A helical minibinder against the UPF0178 protein SAMN02745118_01630

The surface that this binder covers on the bacterial UPF0178 protein SAMN02745118_01630 is built mostly from helices. It includes an acidic patch, a nonpolar stretch beside an exposed piece of backbone, and a helix rich in basic side chains. The binder, 63 residues long, lays two helices across it.

Target sequence: MKILVDADACPVKDLIIEIAAKVNYQVTLVSSVSHWSNSIDNNELVKYIVVDNLPEAADMKIINLANCGDVVITQDYGLAAMLLGKEVKVLSPRGKLFTDENINYLLSKRHHSAKLRRSGNKTKGPSKYSKSDRKRFERVLKEII

Starting binder sequence: NEILKIIQYLLYYLYRYIYRLEEKAAEDGGGDDEEIDELFEKMMIYMKLYRPVAKKYNKIENQ

Predicted starting complex, target first:
């Protein structure tokens, strides 16, 4: 079992690595941006994969690497919907576990929000990443690994 | 399993295509809401079919 992370949109990479180290799980960070970090390089359980800076390249890499029982960290509902078909556990950085029971509702909700924006209505953007988001994420991640 | 991978790829790209249409329409101050809605509803039909089929296929492969 391994943890795959959509690193470009994840504010809790350090927390994921810390939790994974306690259970000796590999963490694979997938990013379109090449950057260097001492915390990444000094941890043998952490793998860093750079993909082309093309739309969807990171997501396609994650889909190809993910196996049944793996954990993927992402905010992308479409990626989550595909991974659920592979029986991958999918968790948002805010601690939302994506399931067969909620994924269709979430896709529809996003579509309705986009539809409101096309009509000239204001929609609320994402709230700031909070301490309660981080605590929820930590709790849920520990429960599913 | 190669057919399932192709279906997965095409369905994911359909999702991304609709997402980009929605963004472009929002930037342009409107658009063809009915056309985008029709594409979304078709995608949702395929998404609802994909997951249970993919799971059944994976169970057969893993026996």
């Amino acid at each position: 079992m391994k943890i795959l992370v959509d690193a470009d949109a994840c504010p809790v990479k350090d927390l994921i690595i810390e939790i994974a180290a306690k259970v000796n799980y590999q963490v694979t960070l997938v990013s379109s941006v090449s950057h260097w970090s001492n915390s990444i390089d000094n941890n043998e359980l952490v793998k860093y994969i750079v993909v082309d800076n093309l739309p969807e390249a990171a997501d396609m890499k994650i889909i190809n690497l993910a196996n049944c029982g793996d954990v993927v960290i992402t905010q992308d509902y479409g990626l989550a919907a595909m991974l659920l078909g592979k029986e991958v556990k999918v968790l948002s950085p805010r601690g939302k576990l994506f399931t067969d029971e909620n994924i269709n509702y979430l896709l529809s909700k996003r579509h309705h929000s986009a539809k409101l924006r096309r009509s000239g209505n204001k929609t609320k953007g994402p709230s700031k990443y909070s301490k309660s988001d981080r605590k929820r994420f930590e709790r849920v991640l520990k429960e599913i690994i | 399993n190669e057919i399932l991978k192709i279906i997965q790829y095409l369905l994911y790209y359909l999702y991304r295509y609709i997402y980009r249409l929605e963004e472009k329409a929002a930037e342009d101050g409107g658009g063809d809401d009915e056309e985008i809605d029709e594409l979304f509803e078709k995608m949702m039909i395929y998404m609802k079919l994909y997951r249970p089929v993919a799971k059944k296929y994976n169970k057969i492969e893993n026996q």

All structures here are predictions, and every outcome is computed from them rather than measured.

At the start, the binder's first helix meets target Glu56, Asp59 and Met82 and reaches toward Arg117. Its second helix runs back from target Arg118, past His111 and Leu107, to Gly85. Each round makes replacements in the template, the best binder so far, and is judged against it. Replacements are carried forward only when the design ranks better.

Round 1 changes tyrosine 13 to arginine in the first helix, where the ring rests against target Glu56. The ranking is essentially unchanged. Arg13 finds no lasting partner despite the nearby acid, which suggests that the ring's contact matters little.

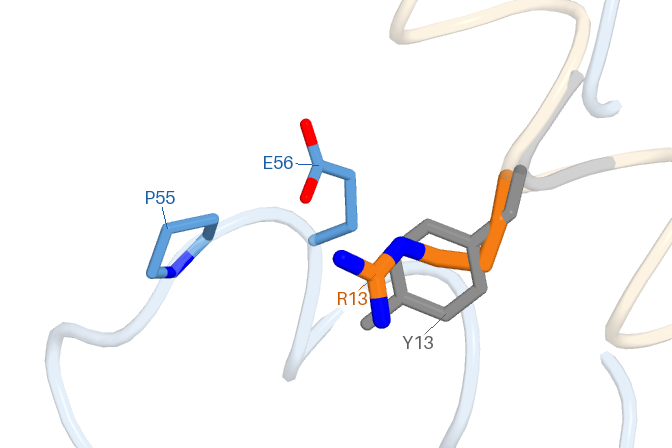
Tyrosine 13 to arginine near target Pro55 and Glu56, with the old side chain gray, the new one orange and target residues blue. Here and below, any dashes link polar atoms that lie close in one sampled model; only those that persist from model to model count as bonds in the text.

Round 2 combines glutamine 8 to methionine with phenylalanine 40 to aspartate. Gln8 only grazes target Ile63, Met82 and Lys86, while Phe40, in the second helix, lies against target Leu107, Ser108 and His111. The modelled interface deteriorates. Met8 settles onto its neighbors, and Asp40 pairs with target Arg110 and hydrogen-bonds to His111, but leaves Leu107 and Ser108. A charge beside nonpolar surface may be costly, although neither replacement is tested alone.

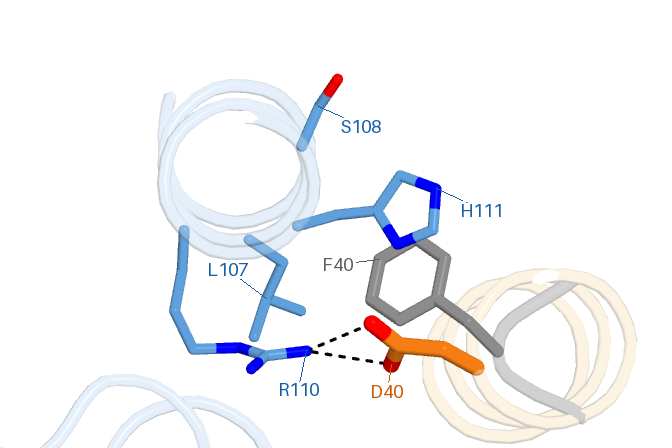
Phenylalanine 40 to aspartate, with target Leu107, Ser108, Arg110 and His111.

Round 3 changes arginine 20 to tyrosine, aspartate 37 to glutamine and methionine 44 to tyrosine. Arg20 forms a salt bridge with target Glu56, Asp37 pairs with target Lys115 and Arg118, and Met44 touches target Asn104 and Leu107. Predicted binding is weaker. These salt bridges vanish and Tyr44 keeps only Asn104, so lost charge pairing and lost packing are both plausible causes.

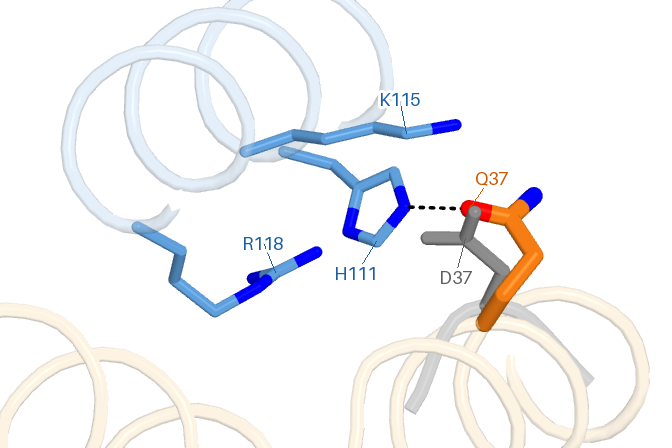
Aspartate 37 to glutamine, with target His111, Lys115 and Arg118.

Round 4 takes aspartate 33 to alanine and methionine 44 to serine. The aspartate pairs with target Arg118, and the methionine covers target Asn104 and Leu107. The design ranks worse. Ala33 still touches the arginine but cannot balance its charge, and the short Ser44 makes no lasting contact. Either loss could be responsible.

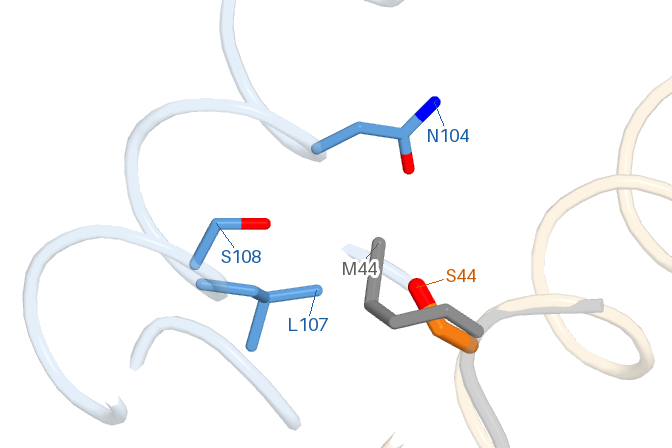
Methionine 44 to serine, with target Asn104, Leu107 and Ser108.

Round 5 changes asparagine 58 to valine, late in the second helix, where the amide hydrogen-bonds to the backbone of target Gly85. The modelled interface improves, and Val58 enters the template. It nestles against target Cys68, Lys86 and Glu87. This compact nonpolar packing appears to be worth more than a hydrogen bond for which water can compete.

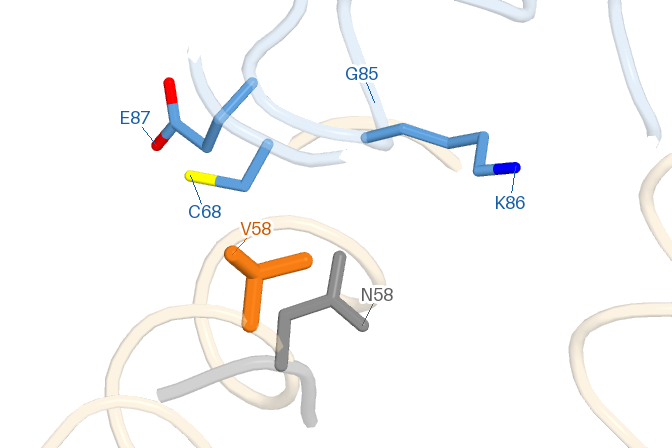
Asparagine 58 to valine, with target Cys68, Gly85, Lys86 and Glu87.

Round 6 tries phenylalanine 40 to asparagine, removing the ring from target Leu107, Ser108 and His111. Predicted binding holds about level, and the template keeps Phe40. Asn40 touches only His111. The ring therefore seems dispensable, which points to the aspartate's charge or to Met8 as the trouble in round 2.

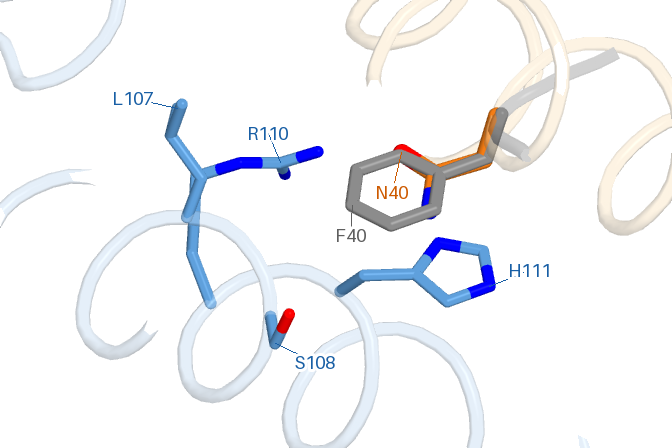
Phenylalanine 40 to asparagine, with target Leu107, Ser108, Arg110 and His111.

Round 7 pairs aspartate 37 to glutamate with arginine 51 to asparagine. Asp37 engages target His111, Lys115 and Arg118, while Arg51 forms a salt bridge with target Asp100 and contacts Gly85 and Asn104. The design ranks about the same. Glu37 retains the bridge to Arg118, and Asn51 hydrogen-bonds to Asp100. Both may be adequate substitutes, or their effects may cancel.

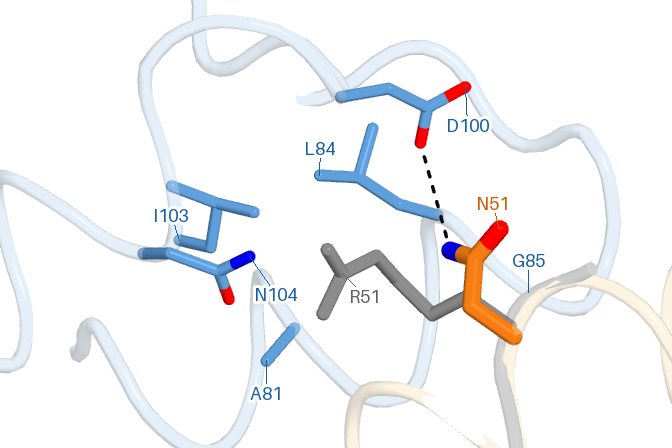
Arginine 51 to asparagine, with target residues including Gly85, Asp100 and Asn104.

Round 8 changes tyrosine 12 to histidine, isoleucine 36 to phenylalanine and phenylalanine 40 to tyrosine. Tyr12 sits among target Glu56, Met60, Ile63, Leu79 and Met82 and hydrogen-bonds to Asp59. Ile36 touches target Arg118, and Phe40 the patch around target Leu107. Predicted binding is far weaker. The new rings keep most contacts, but target Glu56 loses its packing with binder positions 12 and 13 and its bridge to binder Arg16. The smaller histidine may unsettle this region, though the other replacements could contribute.

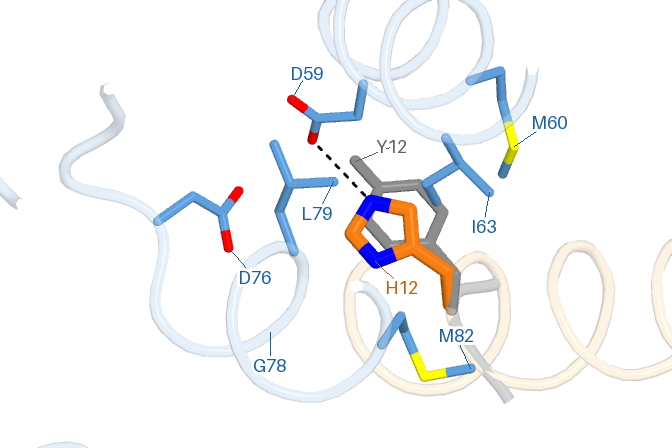
Tyrosine 12 to histidine, with target residues including Asp59, Met60, Ile63 and Met82.

Round 9 brings glutamine 8 to lysine, alanine 54 to leucine and valine 58 to asparagine. Gln8 touches target Lys86, Ala54 target Gly85, and Val58 target Cys68, Lys86 and Glu87. The modelled interface deteriorates sharply. Lys8 puts a positive charge near Lys86, Leu54 also presses on that residue, and Asn58 scarcely reaches the target. Repulsion probably adds to the cost of giving up the valine.

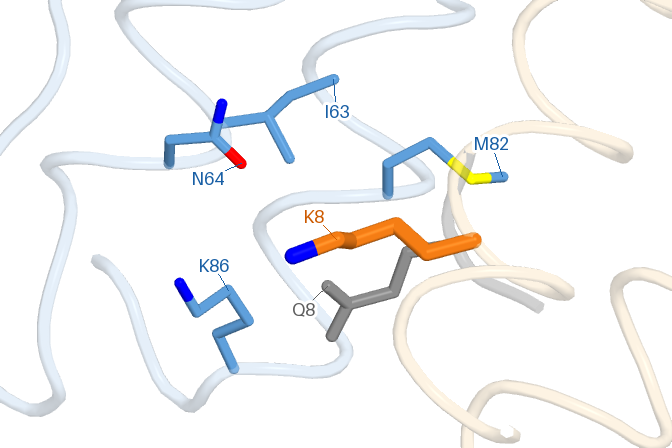
Glutamine 8 to lysine, with target Ile63, Asn64, Met82 and Lys86.

Round 10 changes tyrosine 15 to asparagine and valine 58 to glycine. The tyrosine lies on target Gly78 and Leu107, and the valine on target Cys68, Lys86 and Glu87. This design ranks far worse. Asn15 trades its packing for a hydrogen bond to target Arg110, and Gly58 loses touch. Stripping both patches is the likely cause, and glycine may also loosen the helix.

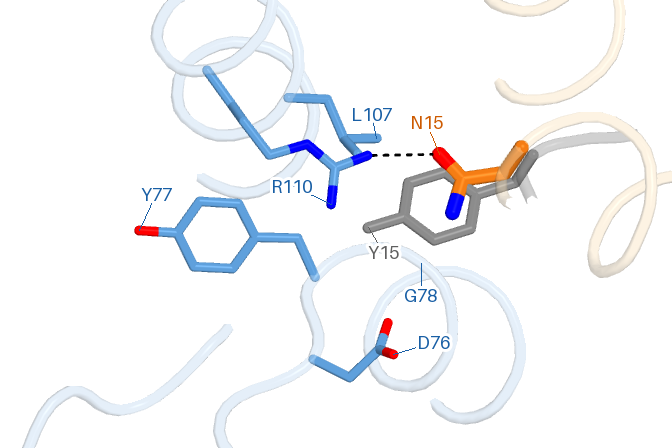
Tyrosine 15 to asparagine, with target residues including Gly78, Leu107 and Arg110.

Round 11 takes arginine 16 to lysine, glutamate 22 to glutamine and lysine 55 to glutamate. Arg16 pairs with target Glu56 and Asp76, Glu22 with target Arg110, and Lys55 with target Asp100 while lying along Gly85 and Glu87. Predicted binding is much weaker. Lys16 still finds acidic partners and Gln22 makes hydrogen bonds, but Glu55 faces the like charges of Glu87 and Asp100. That reversal is the leading suspect, although it is not isolated.

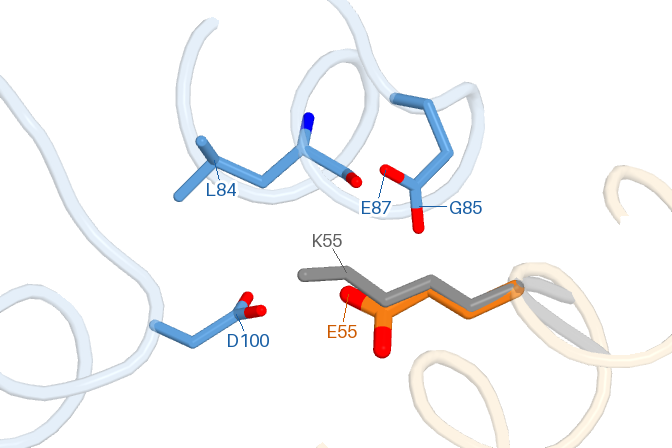
Lysine 55 to glutamate, with target Leu84, Gly85, Glu87 and Asp100.

Round 12 changes aspartate 33 to glutamate, aspartate 37 to glutamate and alanine 54 to serine. Both acids pair with target Arg118, Asp37 also with target Lys115, and the alanine touches target Gly85. The design ranks better and becomes the template. Glu33 now packs against Arg118 as well as pairing with it, Glu37 rests on target His111 while pairing with Lys115, and Ser54 hydrogen-bonds to the Gly85 backbone. Longer acids may fit the basic helix more closely, but Glu37 came with no net gain in round 7, and the credit belongs to the set.

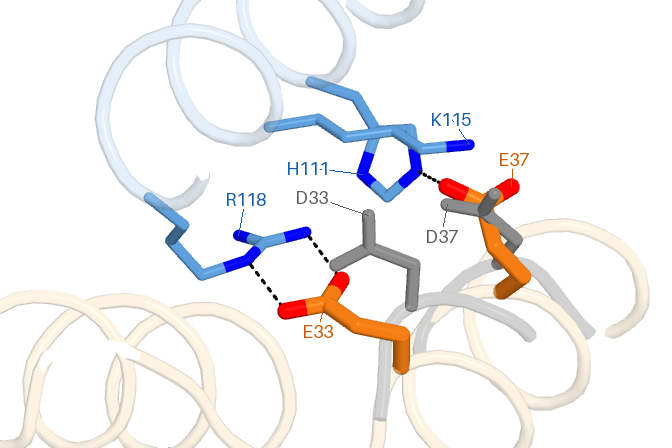
Aspartate 37 to glutamate and aspartate 33 to glutamate, with target His111, Lys115 and Arg118.

Round 13 tries methionine 47 to isoleucine, where the second helix touches target Ala81. The modelled interface is about as good as before, so Met47 stays. Ile47 reaches both target Ala81 and Met82, suggesting that either nonpolar shape serves here.

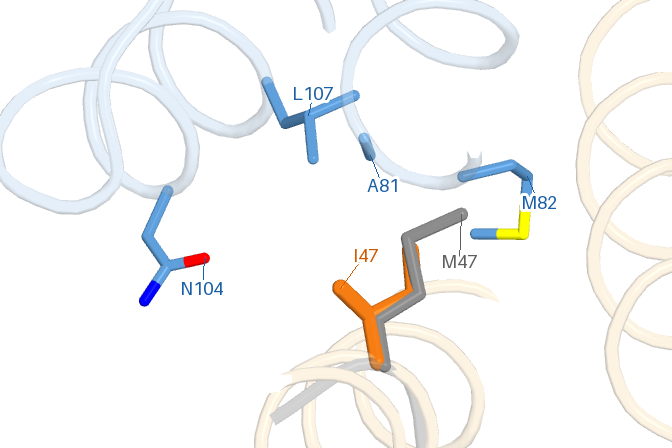
Methionine 47 to isoleucine, with target Ala81, Met82, Asn104 and Leu107.

Round 14 combines tyrosine 13 to histidine, glutamate 33 to alanine and tyrosine 50 to arginine. Tyr13 touches target Glu56 and Met60, Glu33 pairs with target Arg118, and Tyr50 covers target Met82. The result ranks far worse. His13 only brushes Met60, Ala33 falls out of contact, and Arg50 leaves Met82 for a hydrogen bond to the backbone of target Ala81. Lost aromatic packing and the lost bridge may both count.

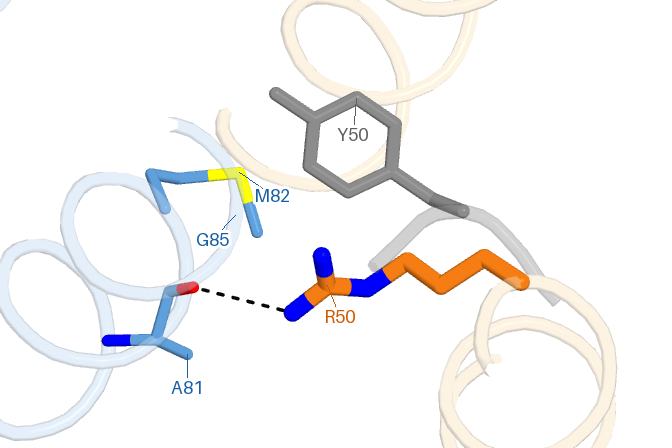
Tyrosine 50 to arginine, with target Ala81, Met82 and Gly85.

Round 15 changes lysine 55 to methionine. The lysine pairs with target Asp100, lies along Glu87 and shares a backbone hydrogen bond with Gly85. Predicted binding becomes far weaker. Met55 holds none of these contacts, and binder Gln8, Tyr15 and Tyr50 lose contacts too. Since methionine is similar in length, the positive charge seems to help position the whole binder.

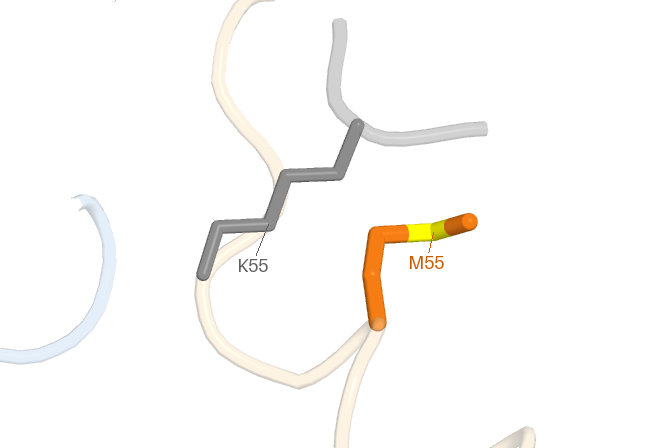
Lysine 55 to methionine, with the old binder laid onto the new pose and no target residue near enough to draw.

Round 16 takes tyrosine 19 to leucine and alanine 26 to leucine in the first helix, where they skim target Arg110 and Arg118, respectively. Predicted binding is stronger, and both join the template. Leu19 remains marginal, whereas Leu26 lies against target Arg117 and Arg118. Arginine's carbon chain offers nonpolar surface, making Leu26 the likelier contributor, though it is not tested alone.

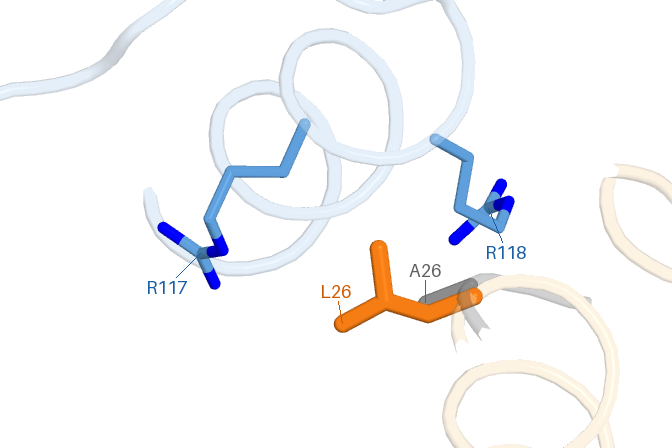
Alanine 26 to leucine, with target Arg117 and Arg118.

Round 17 changes tyrosine 13 to leucine, isoleucine 45 to lysine and lysine 56 to glutamate. Of these binder residues only Tyr13 has a lasting contact, with target Glu56. The modelled interface deteriorates greatly. None of the new side chains engages the target, and binder Leu11 and Tyr12 lose target Met82 and Met60, respectively. Because position 13 lost its contact harmlessly in round 1, the contacts at the replaced sites do not explain the result.

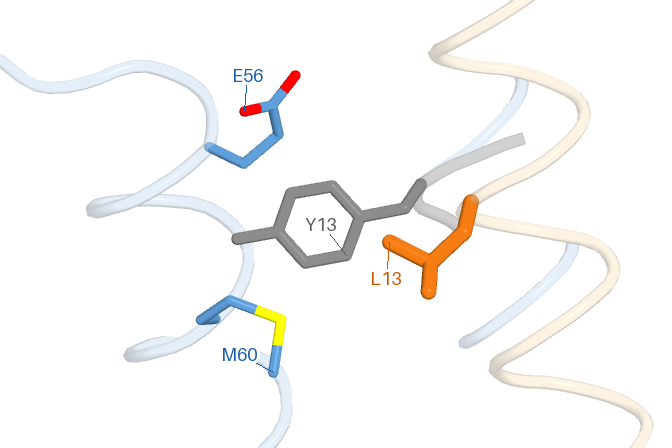
Tyrosine 13 to leucine, with target Glu56 and Met60.

The best design is the template from round 16, which carries Leu19, Leu26, Glu33, Glu37, Ser54 and Val58. It ranks far better than the start, and its interface is predicted with confidence.

Final binder sequence: NEILKIIQYLLYYLYRYILRLEEKALEDGGGDEEEIEELFEKMMIYMKLYRPVSKKYVKIENQ

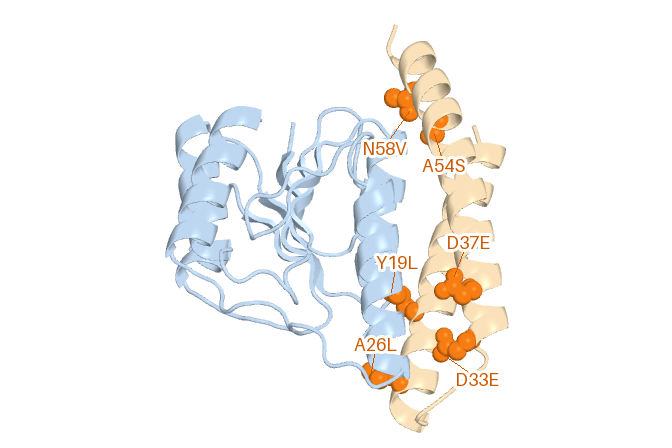
The final complex, with the target pale blue, the binder pale orange and side chains that differ from the start as orange spheres.

The predictions favor, on the evidence of single replacements, a positive side chain at binder position 55 beside target Glu87 and Asp100, and a compact nonpolar one at 58 against target Cys68 and Lys86. Grouped replacements support glutamates at 33 and 37 and a leucine at 26 along the target's basic helix, with a serine at 54 bonding to the backbone of target Gly85. They also argue for keeping binder Tyr12, Tyr15, Met44 and Tyr50 on the nonpolar stretch, and binder Arg16 and Arg20 at the acidic patch.

Binder position 40 tolerates asparagine, and 47 isoleucine. The modelled interface fares worse in designs that bring like charges together, as with lysine at 8 or glutamate at 55, that neutralize position 33, 37 or 55, or that shrink the packing side chains at 12, 15, 44 or 58.